Shaping an antibody against a Bradyrhizobium DUF3892 protein

The target is a DUF3892 domain-containing protein from Bradyrhizobium, or possibly one domain of it. The binder is an antibody Fv, with residues numbered sequentially along each chain.

Target sequence: MAKRVRIRCINKTDRRSAHERIKNVGGLNSDGTRWKLSVKKTIRNLESREWEYYVEESGVTVEVIVATDGRHKYIKTTVDRIQPDNLLSLPEFP

Starting heavy and light chains: VH: QVQLVQSGAEVQKPGASVKVSCKASGYDFTDLAINWVRQATGQGLEWMGWMNVLLGITGYAQKFQGRVTLTRNTSISTAYMELTSLRSEDTAVYYCATGDPEIPSDYQPLHYWGQGTLVTVSS VL: DIQLTQSPSSLSASVGDSVTITCRASQGIGYFLAWYQQRPGKVPEVLIYAADIRPSGVPSRFSGSGSGTDFTLTISSLQPEDVATYYCQKTYGKPLTFGQGTRLEIK

Backbone model:
Amino acid sequence: MAKRVRIRCINKTDRRSAHERIKNVGGLNSDGTRWKLSVKKTIRNLESREWEYYVEESGVTVEVIVATDGRHKYIKTTVDRIQPDNLLSLPEFP
Amino acid sequence: QVQLVQSGAEVQKPGASVKVSCKASGYDFTDLAINWVRQATGQGLEWMGWMNVLLGITGYAQKFQGRVTLTRNTSISTAYMELTSLRSEDTAVYYCATGDPEIPSDYQPLHYWGQGTLVTVSS
Amino acid sequence: DIQLTQSPSSLSASVGDSVTITCRASQGIGYFLAWYQQRPGKVPEVLIYAADIRPSGVPSRFSGSGSGTDFTLTISSLQPEDVATYYCQKTYGKPLTFGQGTRLEIK
């Protein structure tokens, strides 16, 4: 069964293309330490089907999926259009 | 990439103290917890405690509460374990260990281990 | 505190055999379990984490399964270099308890 992980924060780039805007995702562990994973490795984990990622806001959970622009893979939520706007609204890593 | 290098072997008398260092490299030292694990000869692994390096928050196994102190110096990326009131049964190899910063969430194992520091307590 | 009990405490098997080691938690721990191999004279190394995920570089003959309270490590097609002691560990919630270990010998 896939392990579910909440994404709480990201690193952004200055780029504008959907596949280039997110550099890393991450979150908090229960002991107050952080985890951080590149988008490339996040895609690999999603495609393995051993991991699932989600975002949560005000009790609403939205799944993170692999998307493509025809040439490049990227991540977005299931309710995003082309741009991964729901991920981009997350806080950045300190 | 991640590497933990520990201080050398120690010989101590009962009642003394020992302080083992663990220098981290290959990652941002404050990103991961440092755990301490010991192993007496021919025996199993025994978790002693951990530190959230960023916040300096520590936790200890009940067995070591009051005798073990974990500290760190972030400017030199080094963690320390001090064990006091040593007894012969404290003779063991002491390891520092940390997780893999790329494993998401609380699933992180102790992925990177120091080489171990033998502490011998003898009369 | 949650205790982890491994079975068997030791075993002896032949090259090419398939062996199974179990780890039982005294309370449910979800998928928060890792398996380690410690070869004689070496530091422990991760074989499996999150109950069933194999890190890159670990041979495919090692596999993990289980959740909750009952977990297994399976070594298929046993090799001479698999002589080691194997430990399970709870990875969530302090203390991060280890099982007592399982010593594997090759006949």

The target's site is mostly strand, including Lys3, Val5, Asn29, Thr33 to Leu37 and Trp51. Loops add Met1, Ser30, Asp31 and Glu50, and a helix supplies Lys41.

Every structure and binding effect here is computed, not measured. Each variant is made from, and compared with, the current lead, which at first is the starting design.

Does the variant with heavy Y107F and light Y49H retain, exceed or fall short of the starting design's binding? Prediction: it falls far short.

Both tyrosines rest against target Trp51, and heavy Tyr107, in CDR-H3, also meets target Lys3. Phenylalanine lacks the hydroxyl, while histidine puts a smaller, more polar ring at light framework position 49. The variant cannot be placed reliably on the target, so its contacts are unknown and neither swap can be singled out.

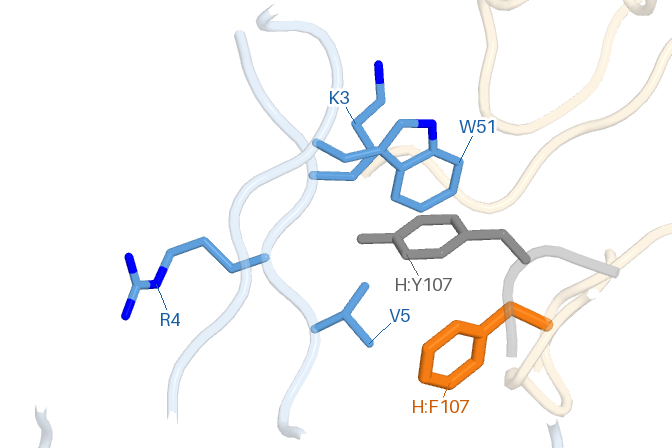
Heavy Y107F, laid onto the earlier design's pose, near target Lys3, Arg4, Val5 and Trp51, with the old side chain gray, the new one orange and the target blue. Dashes in these pictures mark polar contacts in a single prediction; only those that persist from model to model count as bonds in the text.

Does binding drop with heavy E102D? Prediction: yes, it drops.

Glu102, in CDR-H3, lies against target Leu37 and forms a salt bridge with target Lys41. Aspartate keeps the bridge but, one carbon shorter, loses Leu37. Reach seems to matter as well as charge.

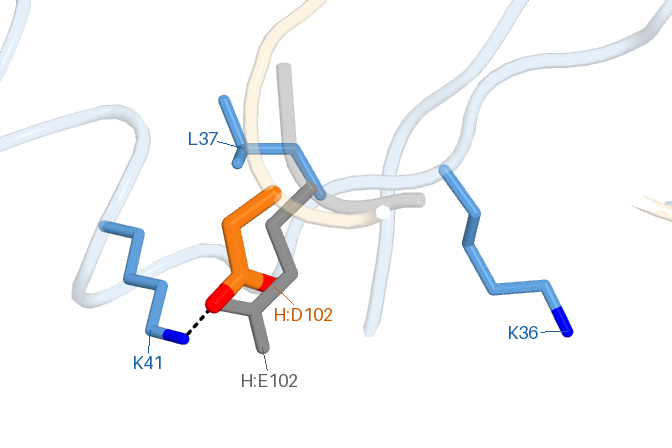
Heavy E102D with target Lys36, Leu37 and Lys41.

Is the variant with heavy P101R and S105G a downgrade? Prediction: no, an upgrade, and it becomes the current lead.

In CDR-H3, Arg101 keeps proline's backbone hydrogen bond to target Lys36 and adds packing against that lysine and target Trp35, although two positive charges now sit close together. Ser105 only grazes target Asn29 and Trp35, whereas Gly105 hydrogen bonds to Asn29 through its backbone. Either swap could help, perhaps by letting the loop settle closer.

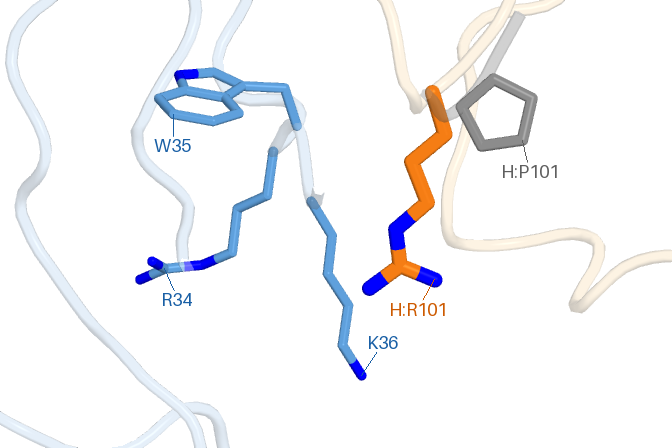
Heavy P101R with target Arg34, Trp35 and Lys36.

How do light I53K and Y92R affect binding? Prediction: unfavourably, binding suffers.

Ile53, in CDR-L2, leans on target Glu50 and Trp51. Lysine keeps both contacts and forms a salt bridge with Glu50, but it also presses against target Lys3, where repulsion may outweigh the gain. In CDR-L3, Tyr92 brushes target Ser30, while arginine finds no lasting partner. Either swap may be responsible.

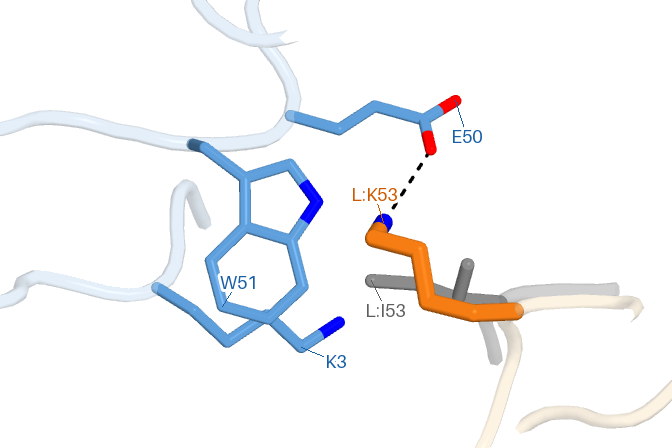
Light I53K with target Lys3, Glu50 and Trp51.

Are heavy A33S and light Y49V bad news for binding? Prediction: neither good nor bad, so the current lead stays.

Ala33, in CDR-H1, hardly reaches target Asp31 and Thr33, and serine's hydroxyl adds a hydrogen bond to that aspartate. Valine at light 49 gives up the tyrosine's contact with target Trp51. The effects may cancel, or both may be small.

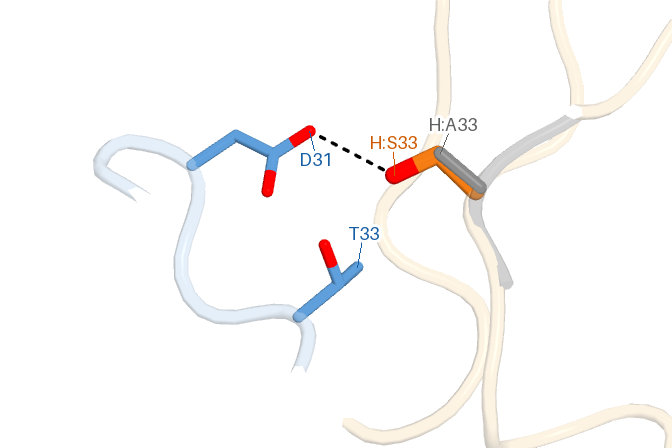
Heavy A33S with target Asp31 and Thr33.

Does heavy R101S retain, exceed or fall short of the current lead's binding? Prediction: it retains it.

Serine sheds both the arginine's packing and its charge conflict with target Lys36, while the backbone hydrogen bond survives. The earlier gain therefore probably owes more to Gly105, or to removing proline, than to arginine itself.

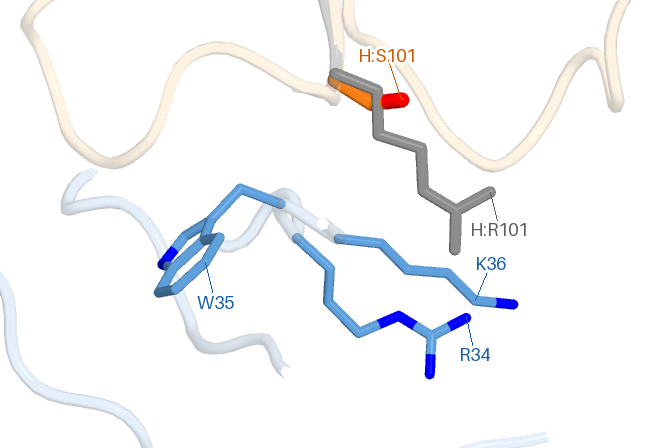
Heavy R101S with target Arg34, Trp35 and Lys36.

Does binding drop with heavy A33G and Y107R? Prediction: yes, steeply.

Arg107 holds no stable contact, losing the tyrosine's hold on target Lys3 and Trp51, and Gly33 only skims target Thr33. The binder appears to shift: heavy Asp31 gains a salt bridge and backbone hydrogen bond with target Arg34, while light Tyr31 and Ile53 leave target Met1 and Glu50, respectively. Replacing a ring with a positive charge beside Lys3 is the likelier cause, though it is not tested alone.

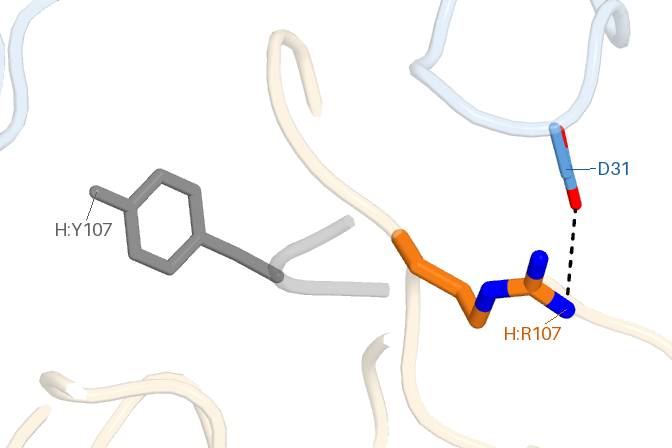
Heavy Y107R, with the old binder laid onto the new pose and target Asp31 drawn.

Should heavy L32S with E102Y be considered a downgrade? Prediction: yes, a large one.

Tyr102 still reaches target Leu37 but has no charge to pair with target Lys41. Heavy Arg101 also stops packing against target Lys36, while light Tyr92 moves onto target Ser30. Position 32, in CDR-H1, has only faint contact with target Thr33 either way. The lost salt bridge is a plausible cause, although removing the leucine could also unsettle its loop.

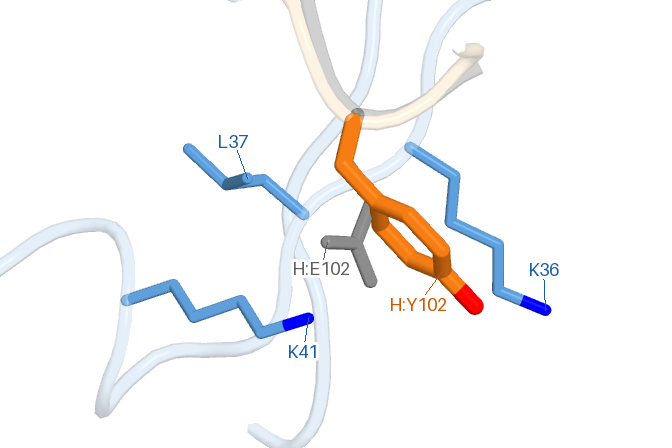
Heavy E102Y with target Lys36, Leu37 and Lys41.

What is the effect of heavy R101Y and light Y92Q? Prediction: neutral, with binding about the same.

Tyr101 keeps the backbone bond and packing with target Lys36, losing target Trp35 and the charge conflict. Gln92 makes no persistent contact, and heavy Asp106 loses its hydrogen bond to the backbone of target Ser30. Position 101 again looks tolerant, as suits a backbone interaction.

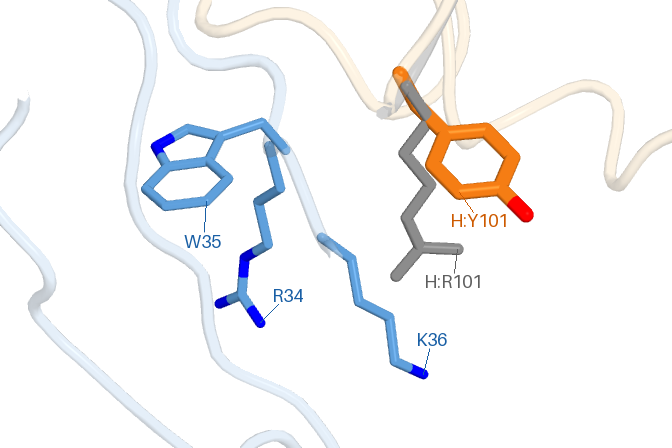
Heavy R101Y with target Arg34, Trp35 and Lys36.

Do heavy W50K and E102V spell bad news? Prediction: yes, binding weakens.

In CDR-H2, Lys50 keeps tryptophan's contact with target Asp31 and adds a salt bridge. Val102 touches target Leu37 but loses target Lys41. One bridge evidently does not make up for the other, though losing the bulky tryptophan may also cost something.

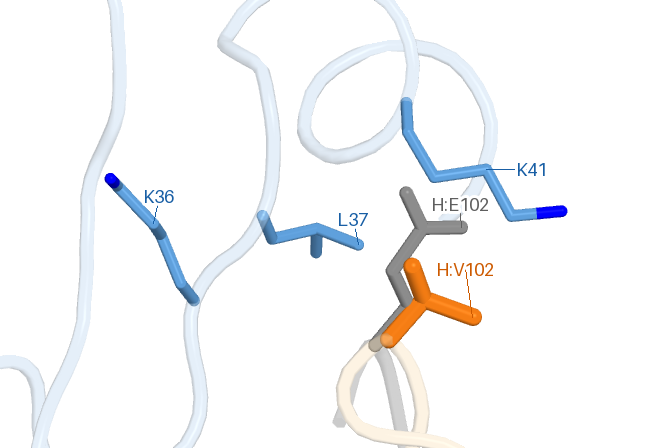
Heavy E102V with target Lys36, Leu37 and Lys41.

Does light Y92G match, exceed or fall short of the current lead? Prediction: it exceeds it and takes over as the current lead.

Glycine gives up the tyrosine's glancing touch on target Ser30, and heavy Asp106 loses its bond to that serine's backbone. These contacts do not explain the gain. Since the variants with arginine or glutamine here show no improvement, glycine's tiny size or backbone freedom may suit CDR-L3.

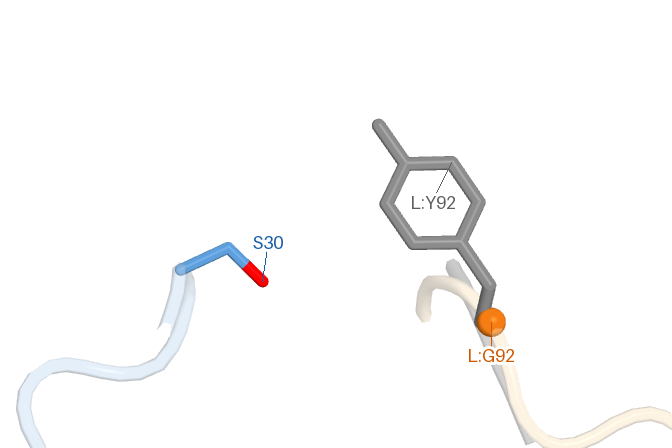
Light Y92G with target Ser30.

Does binding drop with light D52N and P55Q? Prediction: no, it holds steady, and the current lead stays.

In CDR-L2, Asp52's salt bridge with target Lys3 gives way to hydrogen bonds from asparagine to target Lys3 and Glu50. Light Ala50 gains a backbone bond to Lys3, while light Tyr49 leaves target Trp51. Position 55 has no regular contact before or after. The new hydrogen bonds may offset the losses.

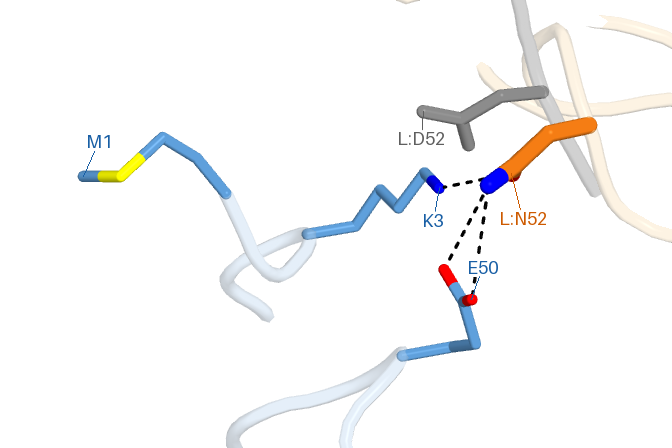
Light D52N with target Met1, Lys3 and Glu50.

Is heavy D31L a downgrade? Prediction: no, essentially a lateral move.

Aspartate and leucine alike only brush target Thr33 and Arg34. This CDR-H1 position sits at the rim, probably too far out for its charge to matter.

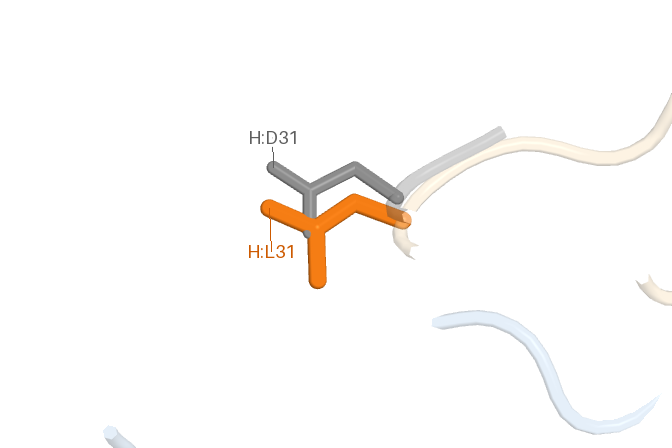
Heavy D31L, with no target residue near enough to be drawn.

How do light D52N and G93D affect binding? Prediction: neutrally, so neither is carried forward.

Asn52 again trades the salt bridge for hydrogen bonds to target Lys3 and Glu50, and light Ala50 again bonds to Lys3. In CDR-L3, Asp93 adds a hydrogen bond to target Ser30, where glycine has no steady contact. Exposed hydrogen bonds compete with water, which may explain the lack of benefit.

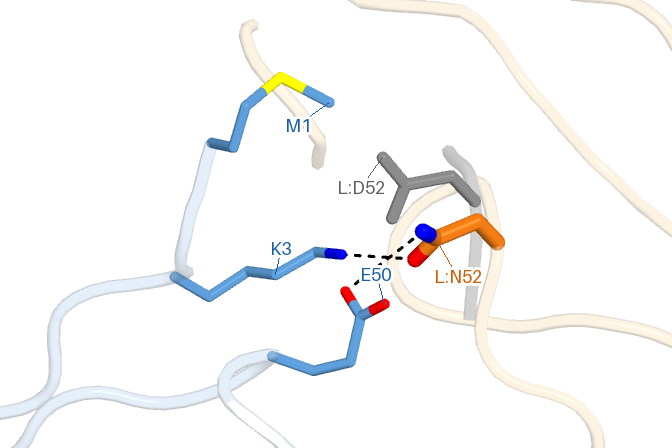
Light D52N beside target Met1, Lys3 and Glu50.

Is light Y31S bad news for binding? Prediction: no, nor is it good news.

Serine at this CDR-L1 position still lies against target Lys3, as tyrosine does, so the ring seems dispensable.

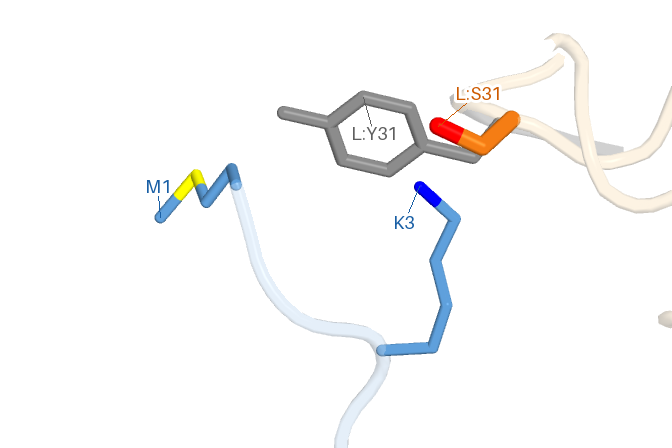
Light Y31S with target Met1 and Lys3.

Does light K94F retain, exceed or fall short of the current lead's binding? Prediction: it falls short.

Lys94, in CDR-L3, forms a salt bridge with target Asp31. Phenylalanine offers that acid no charge and makes no lasting contact, which probably accounts for the loss.

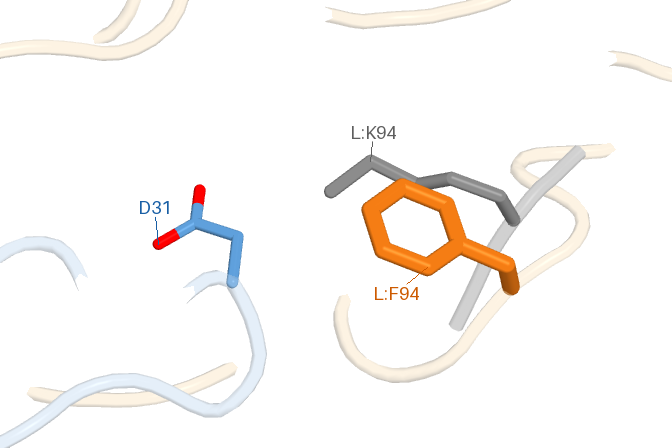
Light K94F with target Asp31.

The best design overall carries heavy P101R, heavy S105G and light Y92G. It is predicted to bind far better than the starting design, with a confidently modelled interface.

Final heavy and light chains: VH: QVQLVQSGAEVQKPGASVKVSCKASGYDFTDLAINWVRQATGQGLEWMGWMNVLLGITGYAQKFQGRVTLTRNTSISTAYMELTSLRSEDTAVYYCATGDREIPGDYQPLHYWGQGTLVTVSS VL: DIQLTQSPSSLSASVGDSVTITCRASQGIGYFLAWYQQRPGKVPEVLIYAADIRPSGVPSRFSGSGSGTDFTLTISSLQPEDVATYYCQKTGGKPLTFGQGTRLEIK

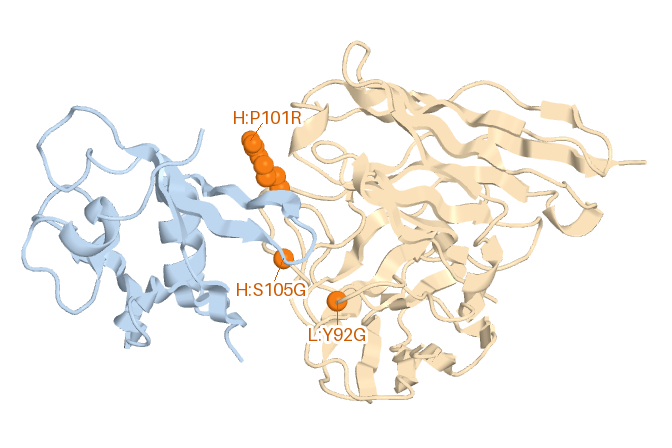
The whole final complex, with the target pale blue, the binder pale orange and side chains that differ from the start as orange spheres.

The predictions favor an interface built around CDR-H3. Heavy 102 wants glutamate, long enough for target Leu37 and charged for target Lys41. Heavy 107 is best left as tyrosine against target Lys3 and Trp51, beside heavy Pro104, which rests on target Val5, Trp35 and Trp51 and is never varied. Heavy 101 bonds through its backbone and accepts arginine, serine or tyrosine. Glycine is favored at light 92 and, less certainly, at heavy 105. Around target Asp31, keep positively charged light Lys94, along with heavy Trp50 and Asn52.

The predictions leave room at heavy 31 and light 31, and light 52 accepts aspartate or asparagine. They argue against shortening or neutralising heavy Glu102, breaking the light Lys94 salt bridge and, on the evidence of paired swaps only, replacing heavy Tyr107 or adding positive charge beside target Lys3.